User: What chemical problem does this site on the FZ domain of human Frizzled-9 pose for a nanobody?

The target sequence: RGAAPCQAVEIPMCRGIGYNLTRMPNLLGHTSQGEAAAELAEFAPLVQYGCHSHLRFFLCSLYAPMCTDQVSTPIPACRPMCEQARLRCAPIMEQFNFGWPDSLDCARLPTRNDPHALCMEA

The starting nanobody: EVQLVESGGGLVQPGGSLRLSCAASGRTFSIKLMAWYRQAPGKGRELVAGILRYVAKAYADSVKGRFTISRDNAKNTLYLQMNSLRPEDTAVYYCAARTGEFNPLQRIPEEDFDYWGQGTLVTVSS

The two are predicted to dock like this:
Amino acid sequence: RGAAPCQAVEIPMCRGIGYNLTRMPNLLGHTSQGEAAAELAEFAPLVQYGCHSHLRFFLCSLYAPMCTDQVSTPIPACRPMCEQARLRCAPIMEQFNFGWPDSLDCARLPTRNDPHALCMEA
Amino acid sequence: EVQLVESGGGLVQPGGSLRLSCAASGRTFSIKLMAWYRQAPGKGRELVAGILRYVAKAYADSVKGRFTISRDNAKNTLYLQMNSLRPEDTAVYYCAARTGEFNPLQRIPEEDFDYWGQGTLVTVSS
Repeated sequence: RGAAPCQAVEIPMCRGIGYNLTRMPNLLGHTSQGEAAAELAEFAPLVQYGCHSHLRFFLCSLYAPMCTDQVSTPIPACRPMCEQARLRCAPIMEQFNFGWPDSLDCARLPTRNDPHALCMEA
Repeated sequence: EVQLVESGGGLVQPGGSLRLSCAASGRTFSIKLMAWYRQAPGKGRELVAGILRYVAKAYADSVKGRFTISRDNAKNTLYLQMNSLRPEDTAVYYCAARTGEFNPLQRIPEEDFDYWGQGTLVTVSS
């Protein structure tokens, strides 16, 4: 069959974000929540810093995307959510010589006005 | 213990490209941070680029947009793709690795790297 079944969110950072079910592969290509969690953990200091109040939700929407039996395709964050996270957090990262990751390129996400793509807003 | 071996250096004309490799061997699973440093004659060693295990990358301002750092964890190999090379990029390039935890909200201090390679020479000249 095409769509993978939903599974409970097990990534620690993503518990309690507003949904309890996810599926793999995610939009970044991880095939397990373990693989996704290992990469996502590199953002934990940035999330704890608090540069943007929706950063945790944004990251989780990509690493552990919401799963429902009502929609068979992944539902990513909308581009404006990514752009707000980048606007608020990238300067903090650059202060420590780190760039905004290529994997979080906002141009890859749909705009909220795209009639052919669903996406989440905060 | 970790051993690092660089390769890929050489002579190249301005505007050219080179790709450096750094093969890591030994207890490589413990490596958290890898970096490229360079040292031009008569100058101190400077950070070129750094990368955490998965995503976070840092670049010196002088190389942003021209150099790309990457890491293949399955092959335990660090890469540096150098494009649009300039004579001022001439230097010995060193691979470095750190096994201790690293908070990316800190600067990357040269003194905190545990392991260093022997270096590979890049010469950019007409």

Advisor: Its helices and loops mix acidic side chains with aromatic and aliphatic ones, so a binder has to cover greasy surface without stranding charges away from water. Every structure and binding verdict here comes from computation, and none from measurement. Numbering runs sequentially along each chain, with no antibody scheme.

User: Call the best design so far the template. How would you characterise the first step, K57F/Q106V?

Advisor: The starting nanobody cannot be placed reliably, so the contacts of its Lys57 in CDR2 and Gln106 in CDR3 are unknown. Predicted binding is impaired. Two polar side chains turn hydrophobic without settling the pose, and both mutations are dropped.

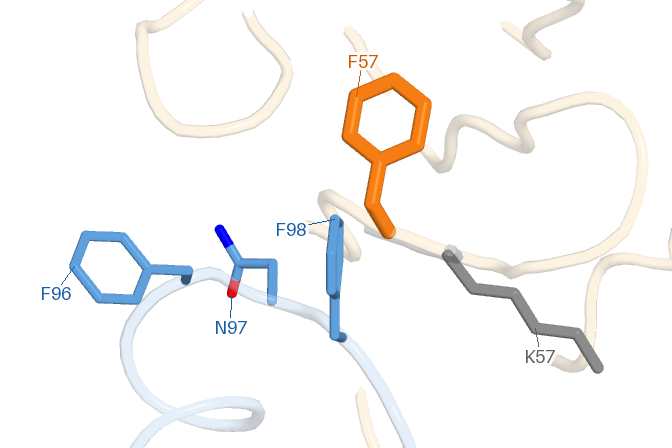
K57F near target Phe96, Asn97 and Phe98, with the old binder laid onto the new pose, the old side chain gray, the new one orange and target residues blue. Each close-up shows one of several predicted models, with close polar atoms joined by dashes; only those that persist from model to model count as bonds in the text.

User: What verdict would you give F102Y/N103H?

Advisor: These CDR3 neighbours have no known partners. The prediction is unfavourable; binding goes down. The pair adds a hydroxyl and replaces an amide with an imidazole, but their effects cannot be separated.

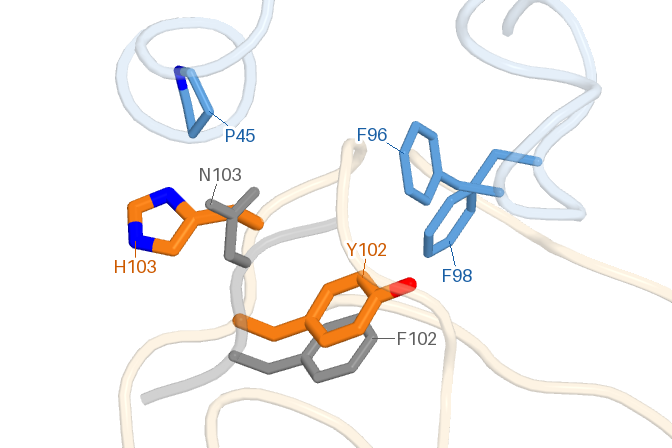
F102Y/N103H with target Pro45, Phe96 and Phe98.

User: Does Y54R compromise binding relative to the template?

Advisor: What Tyr54 in CDR2 touches is uncertain. Yes, the mutation compromises predicted binding. An aromatic ring may suit this position better than a flexible cation, though no dependable pose shows why.

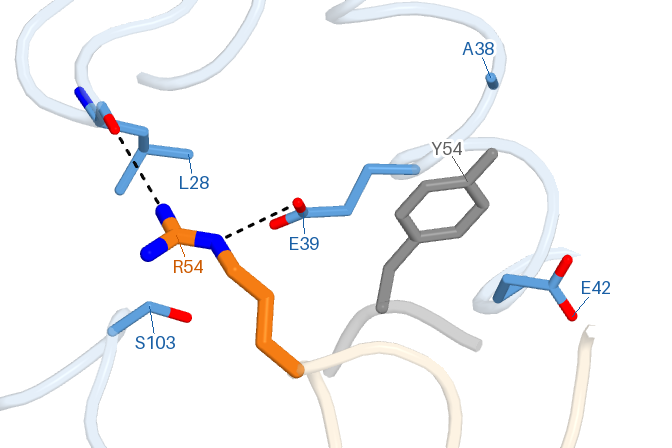
Y54R with target Ala38, Glu39 and Glu42.

User: Does R107P strengthen binding?

Advisor: Arg107 in CDR3 has no assignable contacts. No, modelled binding stays about the same. Removing the charge and restricting the backbone seems tolerated in this poorly placed design, but the template keeps arginine.

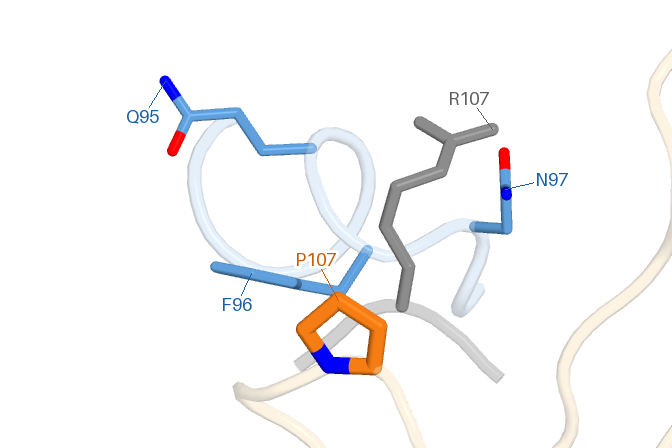
R107P with target Gln95, Phe96 and Asn97.

User: Characterise the outcome of A58E/Q106L.

Advisor: Neither Ala58 in CDR2 nor Gln106 in CDR3 can be located against the target. Computed binding is impaired. An extra carboxylate might be unwelcome near an acidic site, but the pose remains uncertain and the leucine could equally be responsible.

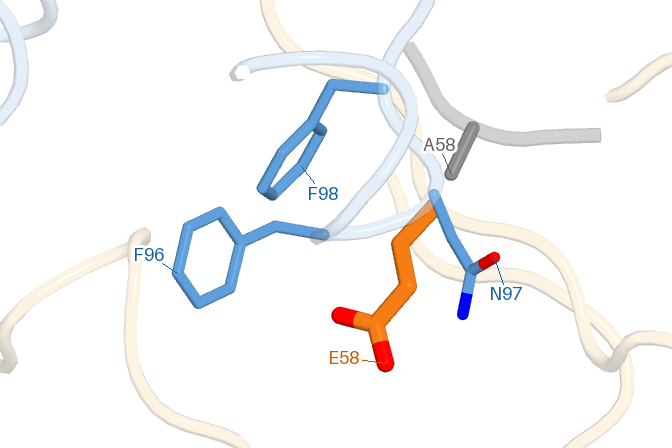
A58E with target Phe96, Asn97 and Phe98.

User: What is your verdict on Y54R/L105M?

Advisor: The partners of Tyr54 in CDR2 and Leu105 in CDR3 are unresolved. The verdict is unfavourable; predicted binding falls. Y54R already does worse alone, so this says little about trading branched leucine for flexible methionine.

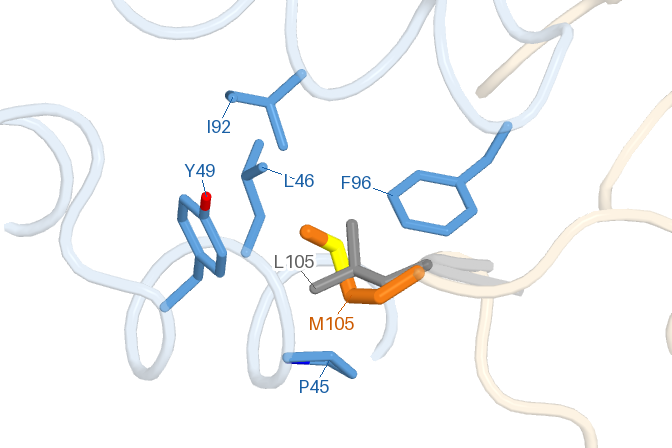
L105M with target Pro45, Leu46 and Tyr49.

User: Does Y54A compromise binding?

Advisor: The binder's Tyr54 still has no defined contacts. Yes, trimming it to a methyl is expected to hurt binding. With alanine and arginine both faring worse, the likely common cause is loss of the tyrosine itself.

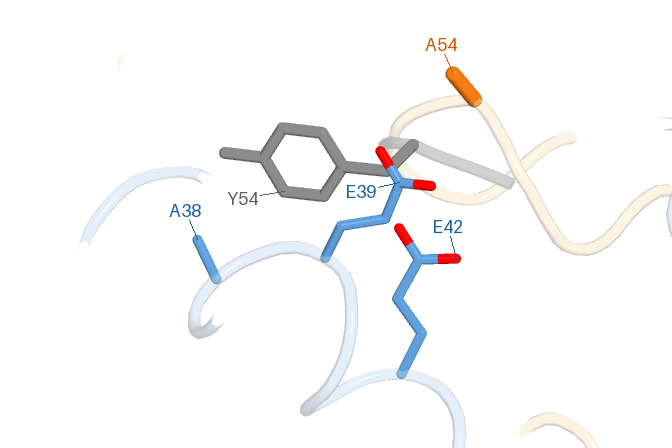
Y54A with target Ala38, Glu39 and Glu42.

User: Does L52H/K57L strengthen binding?

Advisor: Both residues lie in CDR2, with unknown partners. No, predicted binding gets weaker. One position gains polarity and the other loses a charge, with no trustworthy pose to explain the result.

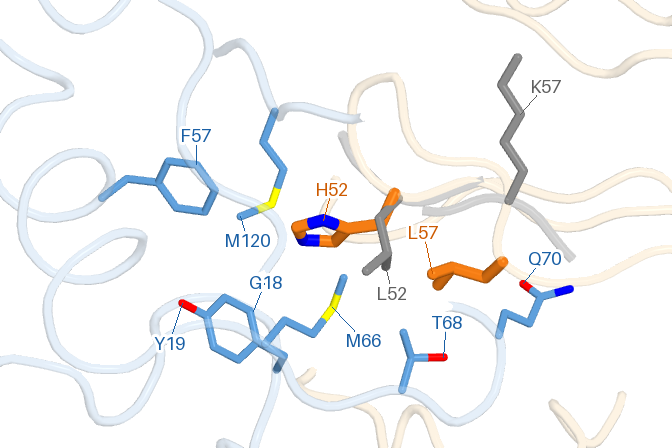
L52H/K57L near target Tyr19, Phe57 and Met66, with the old binder laid onto the new pose.

User: How would you characterise A58V?

Advisor: The contacts of Ala58 in CDR2 remain unknown. Modelled binding is essentially unchanged. A small branched side chain seems tolerated, but the pose is still unsettled, and the starting nanobody remains the template.

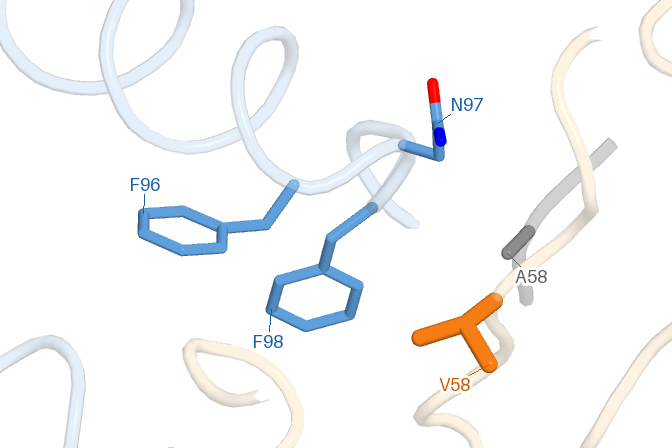
A58V with target Phe96, Asn97 and Phe98.

User: What verdict would you give F29D?

Advisor: Phe29 sits in CDR1, its contacts undetermined. The verdict is favourable; predicted binding goes up, and F29D enters the template. The nanobody can now be placed, yet its Asp29 makes no consistent contact with the target. Contacts do not explain the gain, which may be an indirect effect on loop shape.

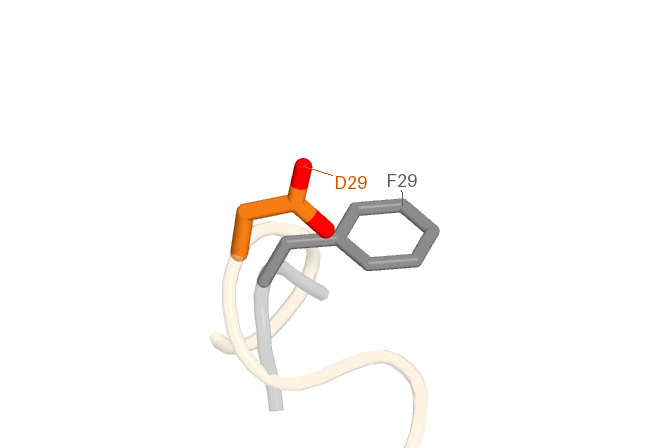
F29D, with no target residue close enough to be drawn.

User: Does N103T compromise binding relative to that template?

Advisor: Asn103 in CDR3 rests against Pro45 in a target helix. No, the mutation is a large predicted improvement, and it is carried forward. Thr103 still lies against Pro45, while the binder's Arg107 gains hydrogen bonds to target Asn97 and the backbone of Gln95. Binder Val55 loses its contact with target Glu42, as does binder Pro104 with Pro45. Threonine branches close to the backbone, so it may favour a CDR3 shape that fits the site better.

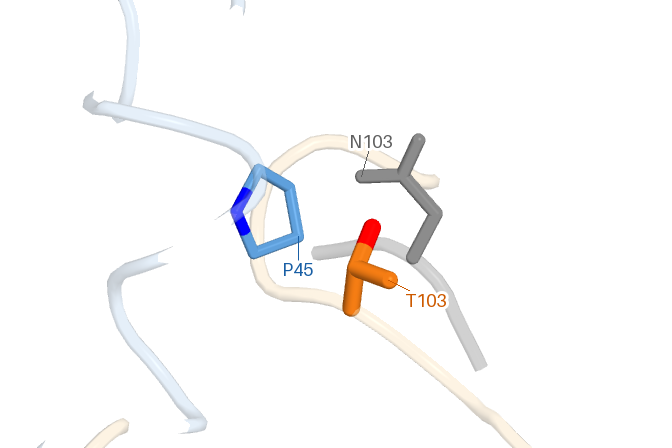
N103T with target Pro45.

User: Does I108L strengthen binding?

Advisor: Ile108 in CDR3 presses against the ring of Phe98 in a target loop. No, computed binding gets far weaker, and isoleucine stays. Leu108 only grazes Phe98, binder Leu105 loses contact with target Tyr49, and the binder's Arg107 gives up its hydrogen bonds to Gln95 and Asn97. Leucine and isoleucine are isomers, so shape is the likely cause: moving the branch may loosen the fit against the ring and shift neighbouring CDR3 residues.

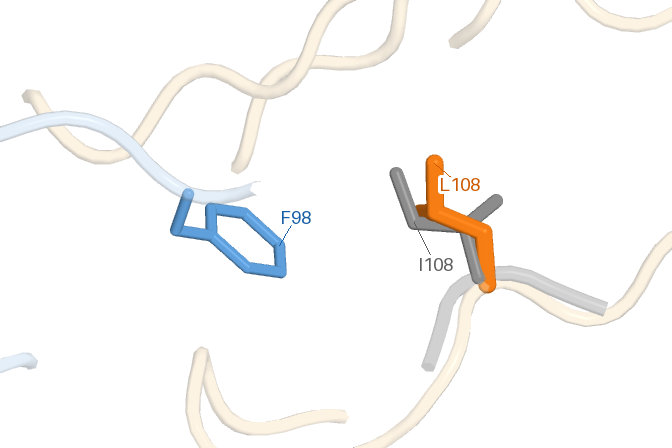
I108L with target Phe98.

User: Characterise the binding outcome of A56G.

Advisor: Ala56 in CDR2 touches target Phe98 and hydrogen-bonds through its backbone to target Glu42. Predicted binding is impaired, so the template is unchanged. Gly56 hardly reaches either partner, and the binder's Arg107 again loses its hydrogen bonds. New contacts appear, from binder Leu52 to Phe98 and Val55 to Glu42, along with a salt bridge from binder Lys57 to target Asp102. They apparently cannot make up for a missing methyl and a floppier backbone.

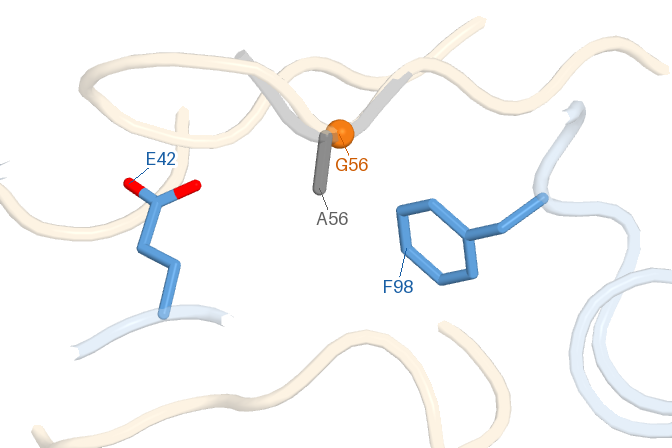
A56G with target Glu42 and Phe98.

User: What is your verdict on F102W/Q106G?

Advisor: In CDR3, Phe102 lies against target Phe98, while Gln106 just brushes target Phe96 and Phe98. The verdict is strongly unfavourable; modelled binding drops sharply, and neither mutation is kept. The nanobody can no longer be placed reliably. The larger indole may crowd Phe98, or glycine may loosen the loop, but this step cannot tell those apart.

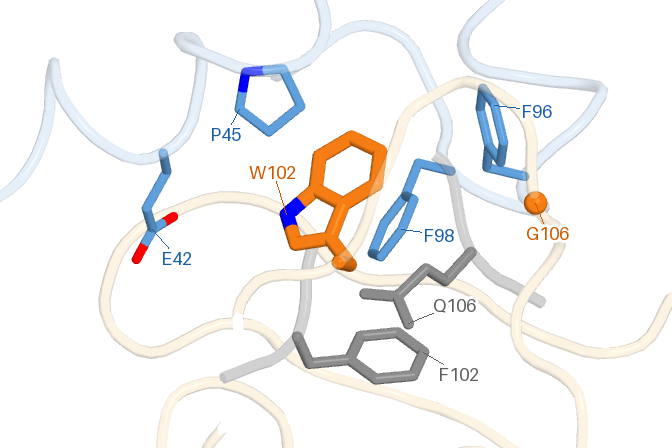
F102W/Q106G with target Glu42, Pro45, Phe96 and Phe98.

User: Does P104V/F113M compromise binding?

Advisor: Both positions are in CDR3, where Pro104 contacts target Phe98 and Phe113 has no lasting target partner. No, the pair is a slight predicted improvement and joins the template. Val104 reaches target Met93 as well as Phe98, Met113 remains without a steady partner, and binder Leu105 loses contact with target Leu46. Wider hydrophobic coverage by valine might help, but neither mutation can take the credit alone.

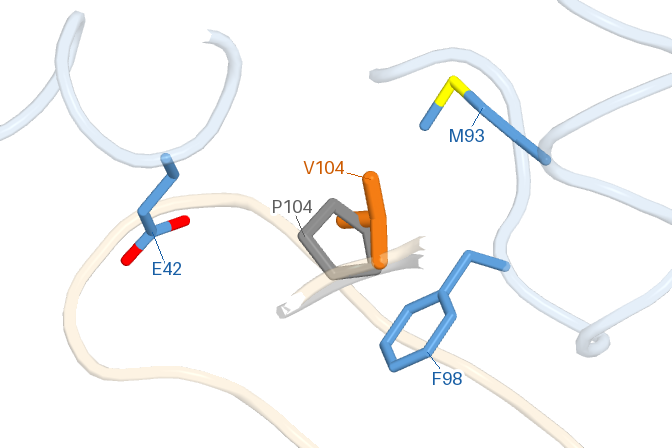
P104V with target Glu42, Met93 and Phe98.

User: Does Y54R/T103N strengthen binding?

Advisor: The binder's Tyr54 lies along target Ala38, Glu39 and Glu42, its backbone hydrogen-bonded to Glu42, and its Thr103 sits on target Pro45. No, binding is expected to weaken, and the pair is dropped. Arg54 forms a salt bridge with target Glu39 and a hydrogen bond to target His30, binder Lys32 pairs with Glu42, and Asn103 still touches Pro45. However, binder residues 53 to 55 lose their backbone hydrogen bonds to Glu42. The new charge pairs may be a poor trade for that grip, although undoing the helpful N103T could also account for the loss.

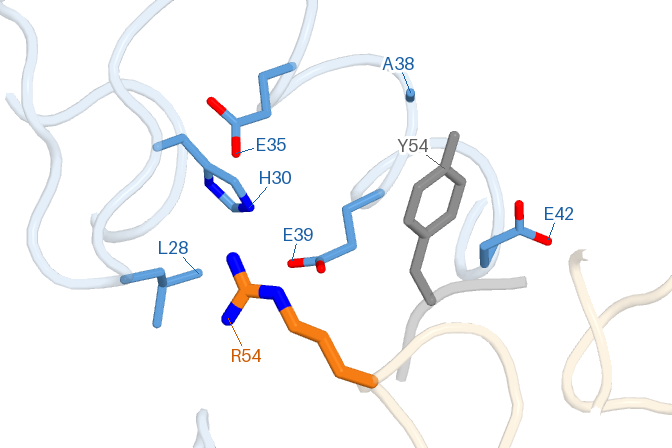
Y54R with target His30, Ala38, Glu39 and Glu42.

User: How would you characterise V104P?

Advisor: This restores proline in CDR3, where Val104 touches target Met93 and Phe98. Computed binding is about unchanged, and the template keeps valine. Pro104 holds Phe98 but gives up Met93, while binder Leu52, Val55 and Leu105 gain contacts with target Phe98, Pro101 and Leu46, respectively. These shifts may cancel out. Either compact nonpolar residue seems to serve, which cautions against crediting valine with the earlier slight gain.

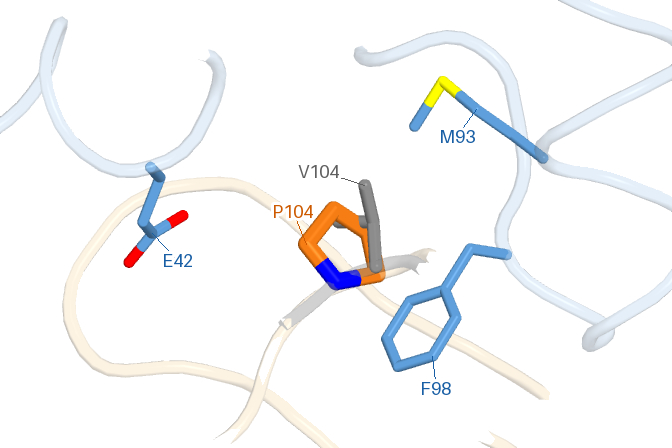
V104P with target Glu42, Met93 and Phe98.

User: What verdict would you give L52M/A56F?

Advisor: In CDR2, Leu52 leans on target Glu42, and Ala56 touches target Phe98 while its backbone hydrogen-bonds to Glu42. The verdict is favourable; predicted binding goes up, and both mutations enter the template. Met52 keeps the Glu42 contact, and Phe56 nestles among target Glu42, Phe43, Met93, Phe98 and Pro101. Binder Val55 gains contact with Pro101, and binder Lys57 forms a salt bridge with target Asp102, though position 56 and Arg107 lose their hydrogen bonds. The ring plausibly fills a hydrophobic hollow, which fits glycine's poor showing, but methionine's share is not isolated.

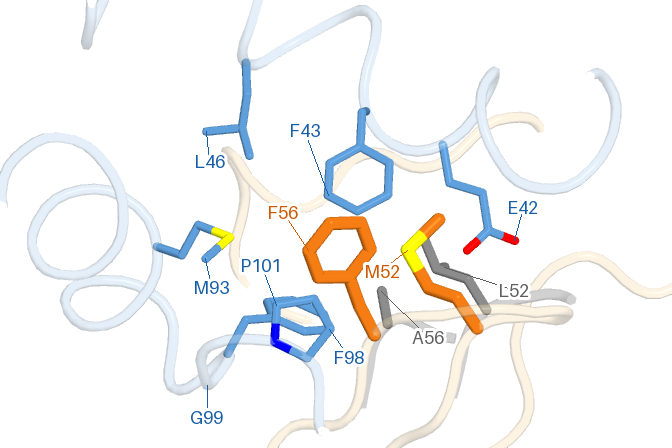
L52M/A56F with target Glu42, Phe43, Met93, Phe98 and Pro101.

User: Which design is best overall?

Advisor: It carries F29D/L52M/A56F/N103T/P104V/F113M. It is predicted to bind far better than the starting nanobody, with a confidently modelled interface.

Its sequence: EVQLVESGGGLVQPGGSLRLSCAASGRTDSIKLMAWYRQAPGKGRELVAGIMRYVFKAYADSVKGRFTISRDNAKNTLYLQMNSLRPEDTAVYYCAARTGEFTVLQRIPEEDMDYWGQGTLVTVSS

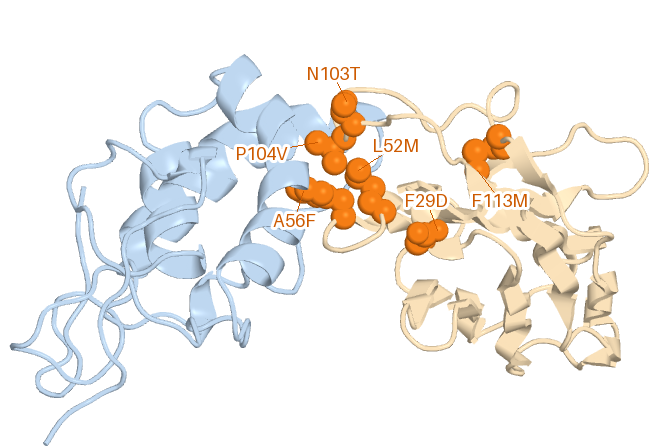
The whole final complex, with the target pale blue, the binder pale orange and the side chains that differ from the start as orange spheres.

User: What does this target want from a binder?

Advisor: The predictions favour a nonpolar cluster around target Phe98, supplied by binder Phe56, Ala58, Phe102, Val104 and Ile108. The best design has a large aromatic at 56, introduced together with methionine at 52. Position 104 accepts valine or proline, whereas 108 strongly prefers isoleucine to leucine. Nearby, threonine at 103 does much better than asparagine against target Pro45, and binder Leu105 covers Pro45 and Tyr49.

They also favour polar anchoring through the CDR2 backbone. Binder residues 53 to 55 hydrogen-bond to target Glu42, with Tyr54 laid along the helix, while binder Lys57 and Tyr59 pair backbone to backbone with target Gly99 and Asn97. Lys57 also offers a positive charge to target Asp102. Away from the interface, aspartate at binder position 29 is preferred to phenylalanine for reasons the contacts do not reveal.

The predictions argue against glycine at 56, leucine at 108, alanine or arginine at 54, and the F102W/Q106G pair. Although the site is acidic, extra salt bridges do not guarantee better modelled binding, and well-fitted nonpolar side chains appear to matter more.